# Substitutions in an antibody Fv against a PadR-domain protein

The target was a bacterial transcription regulator PadR N-terminal domain-containing protein.

Target sequence: MEPIRSQVKRGSAEFAILSVLADQPLHGYEIAKRIERQTQGLLVFNLASLYPLLYRLEKRRWVKASWDTSPQGRRRRHYRLTAAGKKQLAPLRAEWRLFFRALNRLAEVARA

Starting Fv, numbered sequentially along each chain: VH: QVQLQESGPGLVAPSQSLSITCTVSGFSLIDYDVNWVRQPPGKGLEWLGMISLDGDTYYNSALKSRLSISKDNSKSQVFLKMNSLHTDDTARYYCAREYKYAMGYWGQGTTVTVSS VL: DIVLTQSPASLSASVGETVTITCRASGNIDDELAWYQQKQGKSPQLLVYYASYLADGVPSRFSGSGSGTQYSLKINSLQPDDFGSYYCQHIAPPTTFGGGTKLEIK

Modelled complex:
């Protein structure tokens, strides 16, 4: 069985990917940088850890991707949020808010 | 069970055209990319090109003037055509389905000999 | 186009040894690298995707590593079934293969 910690890390990374793609289409490197910037450095992902998650989101049809030429002339994979992916954001936000609210209650009890 | 099977002419004369068909089963061509790769006898692998799930095509830069890849989604077939054959085009030709952007499922290949 | 330089071109080793094969890219490829095994007379088989992830069914004695322009495939405790040819591949089109490494029993 997969540990709970690994499941939480995977789910939070997928949510972060969908959230940054809601604003605009991005290349994988830009996704990682945007997540780092918008979380003020708390979530830092290397590109290798994002690729399997991006692939899974593509196969779910939540993200669509294609190979584009970058400004440097090398093709890179360009990702965009689909209509189906966009519909997932509100439920995912609600689930994560409930989860973190529960964890915050435990942290407050531990201080007593 | 994902399967790919190549079917080609076997022997072809120089200057003629090569046509190979890749017949697939166990998946839909609208869901996965398919690549073409060849291997000359005793030599390494050479990528020829790819057709994406959306129908976009990409080719080996050195060969692109002679290559054409197409598919028929309803027949579960992908097609490779190569014009102006040389004896150097003698090789085993493979089709392969994408998995995690790599080539995760391969056909057994078909040998094409270019000889007069 | 990215050029992959694979080394060594051939390698002799005994069962139980550990070997490392390297793949150097002509420019940064951001872990867009796969490794394949090809046994004599057979089709290639995917071993590693995204530089370090093992494909399904690949024994854990195989491992991929590296970043940027330098990547490696390591095989611990060689088994008789591991002998054959190994190729690295840059997965972005136009994709390229390394020249291959032939691993032979000593």
């Amino acid at each position: 069985m997969e540990p709970i910690r690994s499941q939480v890390k995977r789910g939070s990374a997928e949510f972060a990917i969908l959230s940054v793609l809601a604003d605009q289409p991005l290349h994988g490197y830009e996704i990682a940088k945007r997540i780092e910037r918008q979380t003020q450095g708390l979530l830092v992902f290397n590109l290798a850890s994002l690729y399997p998650l991006l692939y899974r989101l593509e196969k779910r049809r939540w993200v669509k991707a294609s190979w584009d030429t970058s400004p440097q002339g090398r093709r890179r994979r360009h990702y965009r949020l689909t209509a189906a992916g966009k519909k997932q954001l509100a439920p995912l936000r609600a689930e994560w808010r409930l989860f973190f609210r529960a964890l915050n209650r435990l942290a407050e009890v531990a201080r007593a | 069970q994902v399967q790919l099977q190549e079917s080609g002419p076997g022997l072809v004369a120089p200057s003629q055209s090569l046509s190979i068909t890749c017949t697939v089963s166990g998946f839909s061509l609208i869901d996965y990319d398919v690549n073409w790769v060849r291997q000359p006898p005793g030599k390494g692998l050479e990528w020829l090109g790819m057709i994406s799930l959306d129908g976009d095509t990409y080719y080996n830069s050195a060969l692109k003037s002679r290559l054409s890849i197409s598919k028929d989604n309803s027949k579960s077939q992908v097609f490779l055509k190569m014009n102006s054959l040389h004896t150097d085009d003698t090789a085993r030709y493979y089709c392969a389905r994408e998995y995690k952007y790599a080539m995760g499922y391969w056909g057994q290949g078909t040998t094409v000999t270019v000889s007069s | 186009d990215i050029v992959l330089t694979q080394s060594p071109a051939s390698l002799s080793a005994s069962v139980g040894e550990t070997v490392t094969i390297t793949c150097r890219a002509s420019g940064n490829i951001d872990d867009e690298l796969a490794w394949y095994q090809q046994k004599q007379g057979k089709s290639p088989q995917l071993l590693v995707y995204y530089a370090s992830y093992l494909a399904d069914g690949v024994p854990s004695r195989f491992s991929g590593s590296g970043s940027g322009t330098q990547y490696s495939l390591k095989i611990n405790s060689l088994q008789p079934d591991d002998f054959g040819s190994y190729y690295c591949q840059h997965i972005a089109p136009p994709t390229t293969f390394g020249g291959g490494t032939k691993l032979e029993i000593k």

All structures and binding effects described here were computed, and none was measured experimentally.

## VL Pro93→Val

VL Pro93→Val was predicted to weaken binding greatly relative to the starting design, the initial reference. This CDR-L3 proline lay against target Trp67, and its backbone hydrogen-bonded to target Arg75. The mutant could not be placed reliably, but the ring may have helped shape the loop for those contacts.

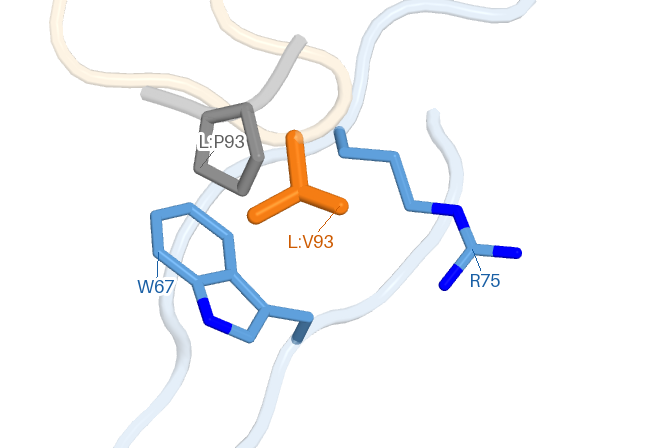
VL Pro93→Val, with the old side chain in gray, the new one in orange, and target Trp67 and Arg75 in blue. Each close-up shows one of several predicted models, with close polar atoms joined by dashes; some don't hold up in repeat predictions, and the text doesn't count them.

## VH Glu98→Asp

VH Glu98→Asp was expected to reduce affinity sharply. In CDR-H3, the glutamate contacted and hydrogen-bonded to target Tyr55 and formed a salt bridge with target Lys59. No dependable complex emerged; aspartate, equally charged but one methylene shorter, perhaps could not reach both partners.

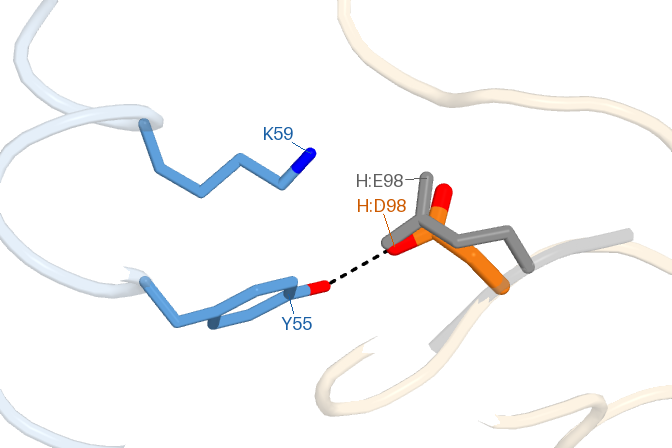
VH Glu98→Asp beside target Tyr55 and Lys59.

## VL Ala92→Ser

With VL Ala92→Ser, predicted binding weakened markedly. The CDR-L3 alanine rested against target Trp67. The serine's contacts were uncertain, though burying an unpartnered hydroxyl beside an indole could have been costly.

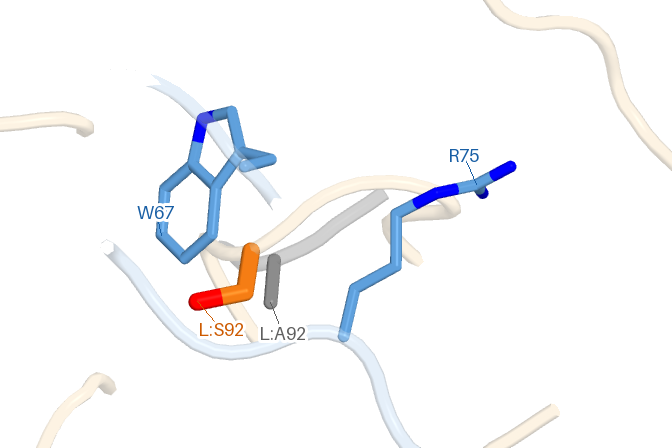
VL Ala92→Ser, laid onto the reference pose, with target Trp67 and Arg75.

## VL Ile91→Val

A large reduction in affinity was expected for VL Ile91→Val. The isoleucine only grazed target Trp67, and the mutant had no trustworthy placement, so direct contacts did not explain the loss.

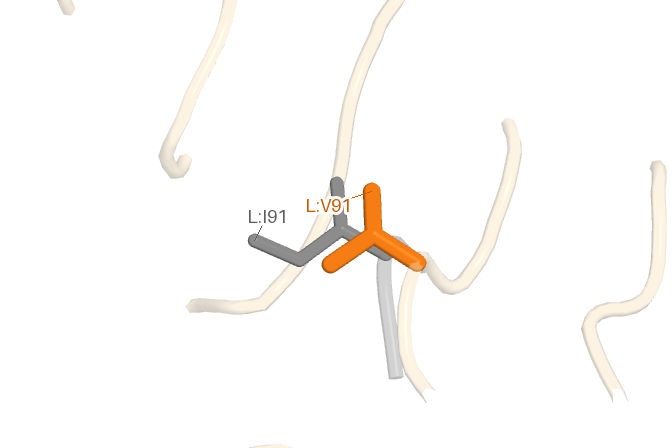
Close-up of VL Ile91→Val.

## VL Ile91→Leu

VL Ile91→Leu was predicted to weaken binding, though less severely than valine. The binding geometry was again uncertain. Leucine preserves volume but moves the branch, suggesting that both size and shape mattered, possibly for supporting CDR-L3.

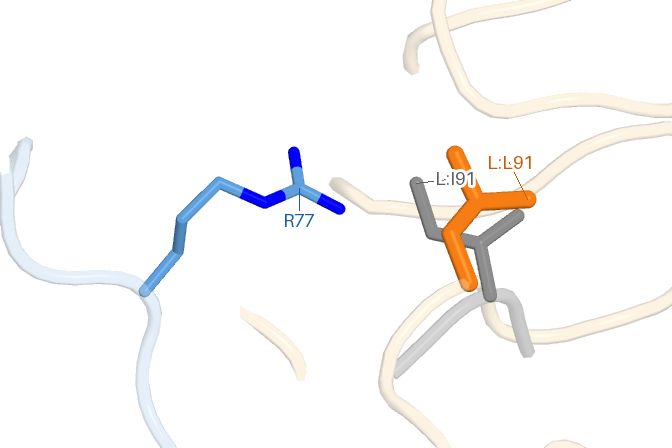
VL Ile91→Leu near target Arg77.

## VH Tyr58→Ala + VL Tyr53→Phe

Together, VH Tyr58→Ala + VL Tyr53→Phe were expected to reduce affinity greatly. VH Tyr58 in CDR-H2 leaned on target Trp67 and Arg75. VL Tyr53 in CDR-L2 covered target Ala48 and Pro52 and hydrogen-bonded to the Ala48 backbone. A ring and a hydroxyl were removed at once, no reliable complex resulted, and their effects could not be separated.

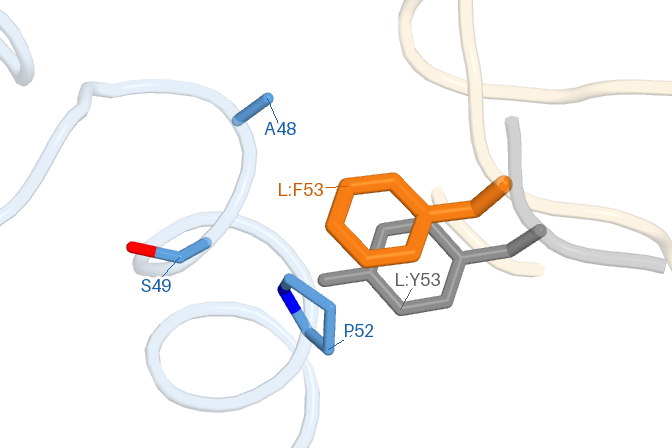
VL Tyr53→Phe with target Ala48, Ser49 and Pro52.

## VL Tyr53→Ala

VL Tyr53→Ala was predicted to weaken binding substantially. Alanine lacked the ring and hydroxyl that had met the target helix at Ala48 and Pro52. Since this Fv could not be positioned with confidence, it was unclear whether losing those contacts was the cause.

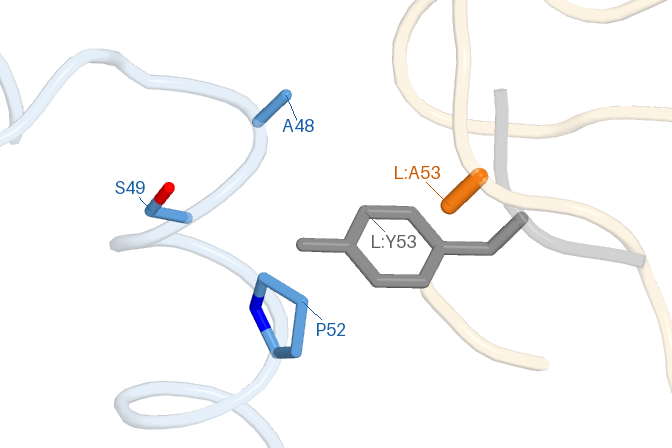
VL Tyr53→Ala beside target Ala48, Ser49 and Pro52.

## VH Lys100→Asp

Expected affinity fell steeply with VH Lys100→Asp. The CDR-H3 lysine lay against target Tyr55 without forming a salt bridge to the target. The new contacts were undetermined, but a short carboxylate was probably a poor replacement for lysine's methylenes against an aromatic ring.

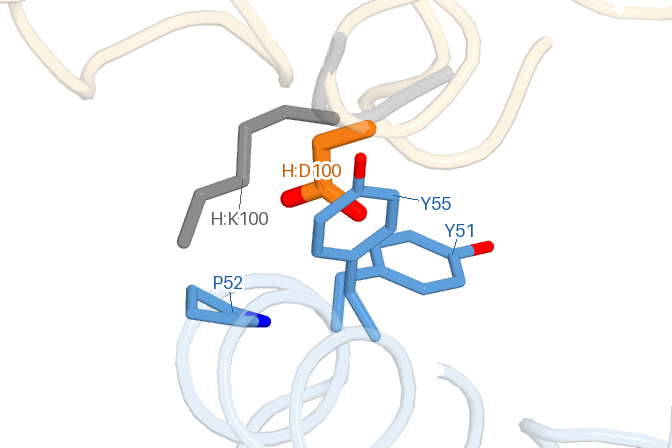
VH Lys100→Asp, superposed on the reference pose, with target Tyr51, Pro52 and Tyr55.

## VH Ile30→Thr + VL Ala92→Gly

VH Ile30→Thr + VL Ala92→Gly was predicted to weaken binding greatly. VH Ile30 in CDR-H1 scarcely reached target Arg61, whereas VL Ala92 sat against target Trp67. Glycine removed a methyl and may have loosened CDR-L3, but the complex was poorly defined and neither substitution was tested alone.

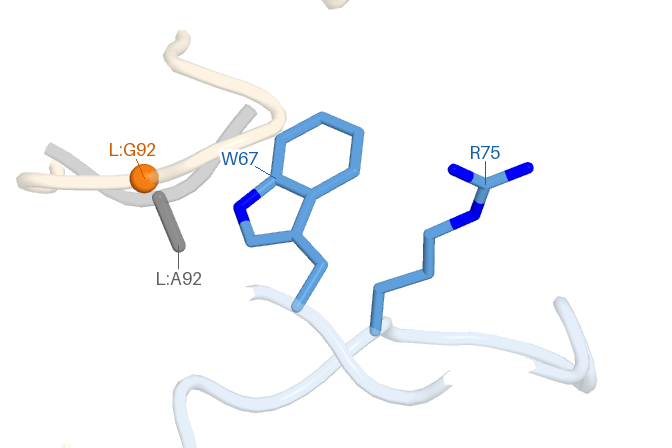
VL Ala92→Gly with target Trp67 and Arg75.

## VH Tyr58→Ala + VH Glu98→Ser

For VH Tyr58→Ala + VH Glu98→Ser, much lower affinity was expected. The pair removed the ring facing target Trp67 and Arg75 and the carboxylate engaging target Tyr55 and Lys59. Either loss could have contributed, and no convincing binding mode remained.

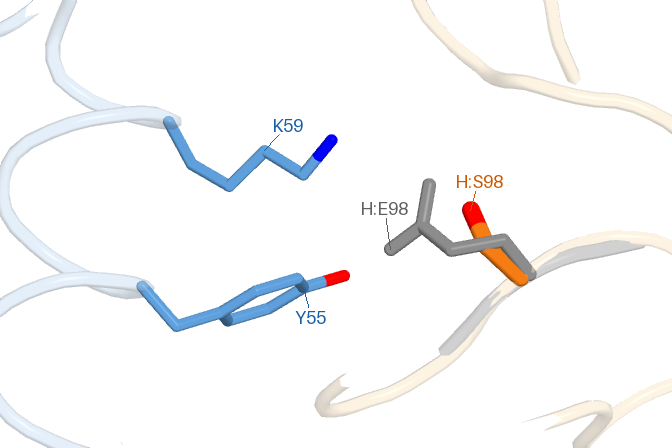
VH Glu98→Ser, laid onto the reference pose, with target Tyr55 and Lys59.

## VH Tyr58→Thr + VL Tyr50→Gly

VH Tyr58→Thr + VL Tyr50→Gly was predicted to weaken binding severely. VL Tyr50 in CDR-L2 had nestled against target Tyr51 and Pro52, a different patch from that covered by VH Tyr58. Stripping aromatic surface from both plausibly hurt, although the mutant's orientation was unresolved.

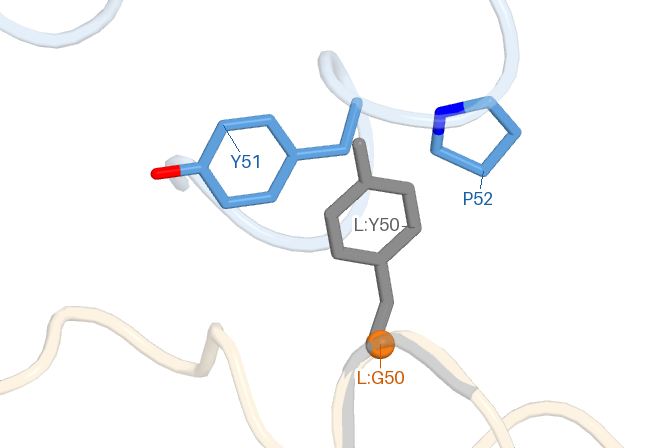
VL Tyr50→Gly, superposed on the reference pose, with target Tyr51 and Pro52.

## VH Lys100→Phe + VL Asp31→Ala

VH Lys100→Phe + VL Asp31→Ala was predicted to strengthen binding, and this mutant became the reference. Where lysine had met only target Tyr55, VH Phe100 also reached target Pro52, and a backbone hydrogen bond linked it to Tyr55. In CDR-L1, VL Ala31 settled against target Ala48, which the aspartate had merely brushed.

Hydrogen bonds also appeared between VH Tyr101 and target Arg77, and between the VL Ile29 backbone and target Arg74. Both substitutions put nonpolar groups in place of charges against a largely nonpolar helix face, a plausible reason for the gain, but neither could be credited individually.

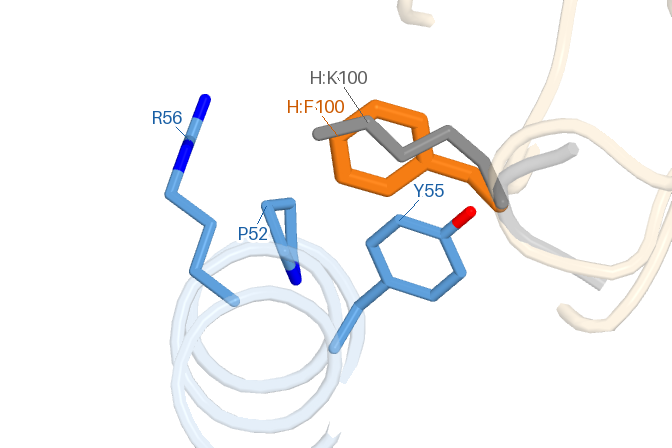
VH Lys100→Phe with target Pro52, Tyr55 and Arg56.

## VL Ile91→Phe + VL Pro93→Met

VL Ile91→Phe + VL Pro93→Met was expected to reduce affinity greatly against the new reference. VL Met93 kept the contact with target Trp67 and made a main-chain hydrogen bond with target Arg75, while VL Phe91 only skimmed target Trp67 and Arg77. The recently gained hydrogen bonds of VH Phe100, VH Tyr101 and VL Ile29 disappeared, suggesting that a bulkier CDR-L3 had shifted the wider interface.

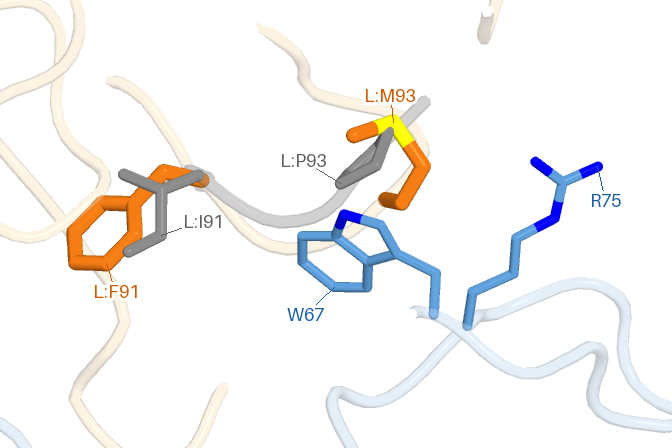
VL Ile91→Phe + VL Pro93→Met beside target Trp67 and Arg75.

## VL Tyr53→Gly

VL Tyr53→Gly was expected to enhance affinity and was carried forward into the reference. Glycine made no persistent target contact, giving up the tyrosine's interactions with target Ala48 and Pro52. Hydrogen bonds from VL Ile29 to target Arg74 and from VL Glu32 to target Tyr51 were lost too.

The contacts therefore did not explain the gain. Alanine here had fared badly, but before VH Phe100 and VL Ala31 were present, so either the changed background or glycine's backbone freedom might have made the difference.

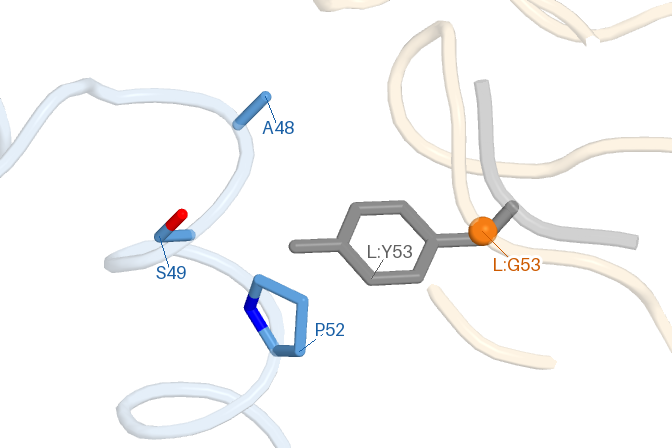
VL Tyr53→Gly with target Ala48, Ser49 and Pro52.

## VH Phe100→Ser + VL Pro93→Tyr

Predicted binding was far weaker with VH Phe100→Ser + VL Pro93→Tyr. In the reference, VH Phe100 now spanned target Pro52, Tyr55 and Arg56, while VL Pro93 engaged target Trp67 and Arg75. The mutant gave no reliable arrangement; lost aromatic packing, an altered CDR-L3, or both could have been responsible.

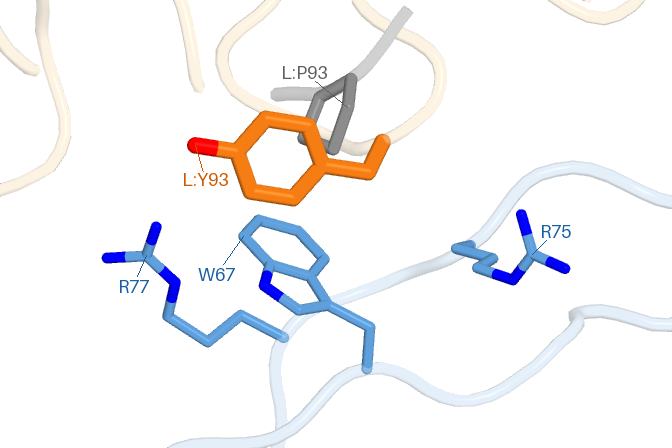
VL Pro93→Tyr near target Trp67, Arg75 and Arg77.

## VL Tyr49→Val + VL Ala92→Ile

VL Tyr49→Val + VL Ala92→Ile was expected to reduce affinity sharply. The framework tyrosine had lightly touched target Pro52 and Arg56, and valine made no lasting contact. VL Ile92 retained target Trp67 and added target Arg75. These modest contact changes did not account for so large a loss.

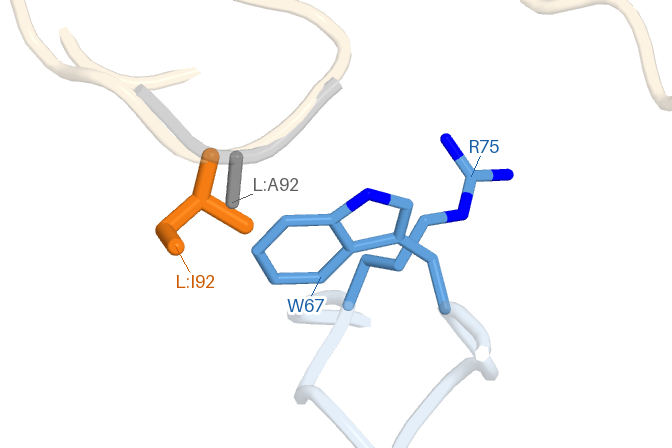
VL Ala92→Ile with target Trp67 and Arg75.

## VH Tyr58→Thr

On its own, VH Tyr58→Thr was predicted to weaken binding. Threonine lost the tyrosine's hold on target Trp67 and Arg75, presumably because it was too short. VL Ile91 came into closer contact with target Trp67, apparently without making up the difference.

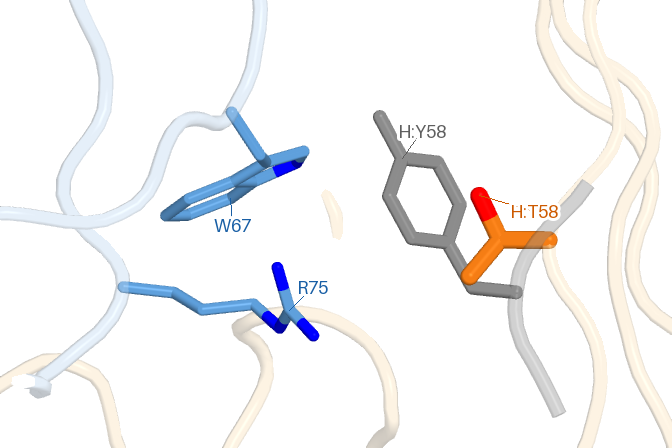
VH Tyr58→Thr beside target Trp67 and Arg75.

## VH Glu98→His

A large drop in affinity was expected for VH Glu98→His. Histidine preserved both the packing and the hydrogen bond with target Tyr55, but not the salt bridge to target Lys59. VH Phe100, VH Tyr101 and VL Pro93 also lost their hydrogen bonds to target Tyr55, Arg77 and Arg75, respectively. Taken with the aspartate mutant, this suggested that the position needed both negative charge and reach.

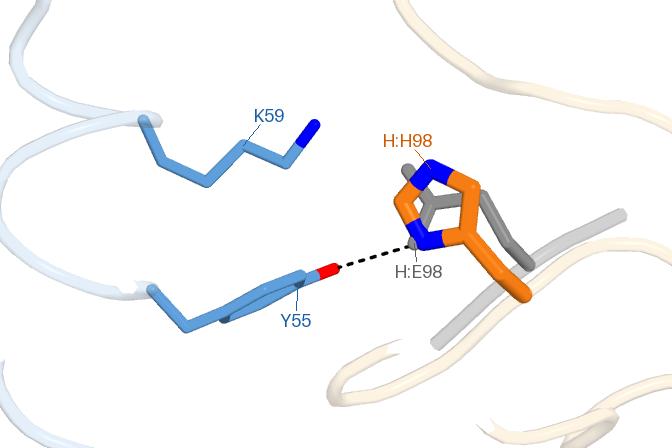
VH Glu98→His with target Tyr55 and Lys59.

## The final design and what the predictions favored

The best design carried VH Lys100→Phe + VL Asp31→Ala + VL Tyr53→Gly. It was predicted to bind far more strongly than the starting Fv, through a confidently modelled interface.

Final sequence: VH: QVQLQESGPGLVAPSQSLSITCTVSGFSLIDYDVNWVRQPPGKGLEWLGMISLDGDTYYNSALKSRLSISKDNSKSQVFLKMNSLHTDDTARYYCAREYFYAMGYWGQGTTVTVSS VL: DIVLTQSPASLSASVGETVTITCRASGNIDAELAWYQQKQGKSPQLLVYYASGLADGVPSRFSGSGSGTQYSLKINSLQPDDFGSYYCQHIAPPTTFGGGTKLEIK

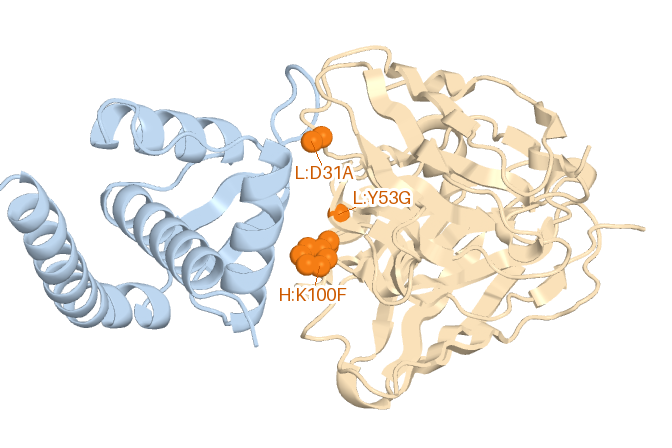
The whole final complex, with the target in pale blue, the Fv in pale orange, and side chains that differ from the start as orange spheres.

Along the target helix from Ala48 to Lys59, the predictions favored nonpolar and aromatic cover: VH Phe100 over Pro52, Tyr55 and Arg56, together with a small VL Ala31 at Ala48 and VL Tyr50 at Tyr51 and Pro52. VH Tyr101 lay against target Tyr55 and hydrogen-bonded to target Glu58 and Arg77. In this setting, glycine was preferred to tyrosine at VL position 53.

Around target Trp67 and Arg75, they favored an aromatic VH Tyr58 and an unchanged VL Ile91, Ala92 and Pro93. Acidic side chains met the target's basic residues, with VH Glu98 paired to Lys59. The modelled salt bridges from VH Asp31 to target Arg61, VH Asp54 to target Lys64, and VL Asp30 and Glu32 to target Arg74 persisted, although those positions were never varied.

The predictions argued against shortening or neutralizing VH Glu98, removing the ring of VH Tyr58, placing aspartate at VH position 100, and making even conservative substitutions at VL positions 91 to 93.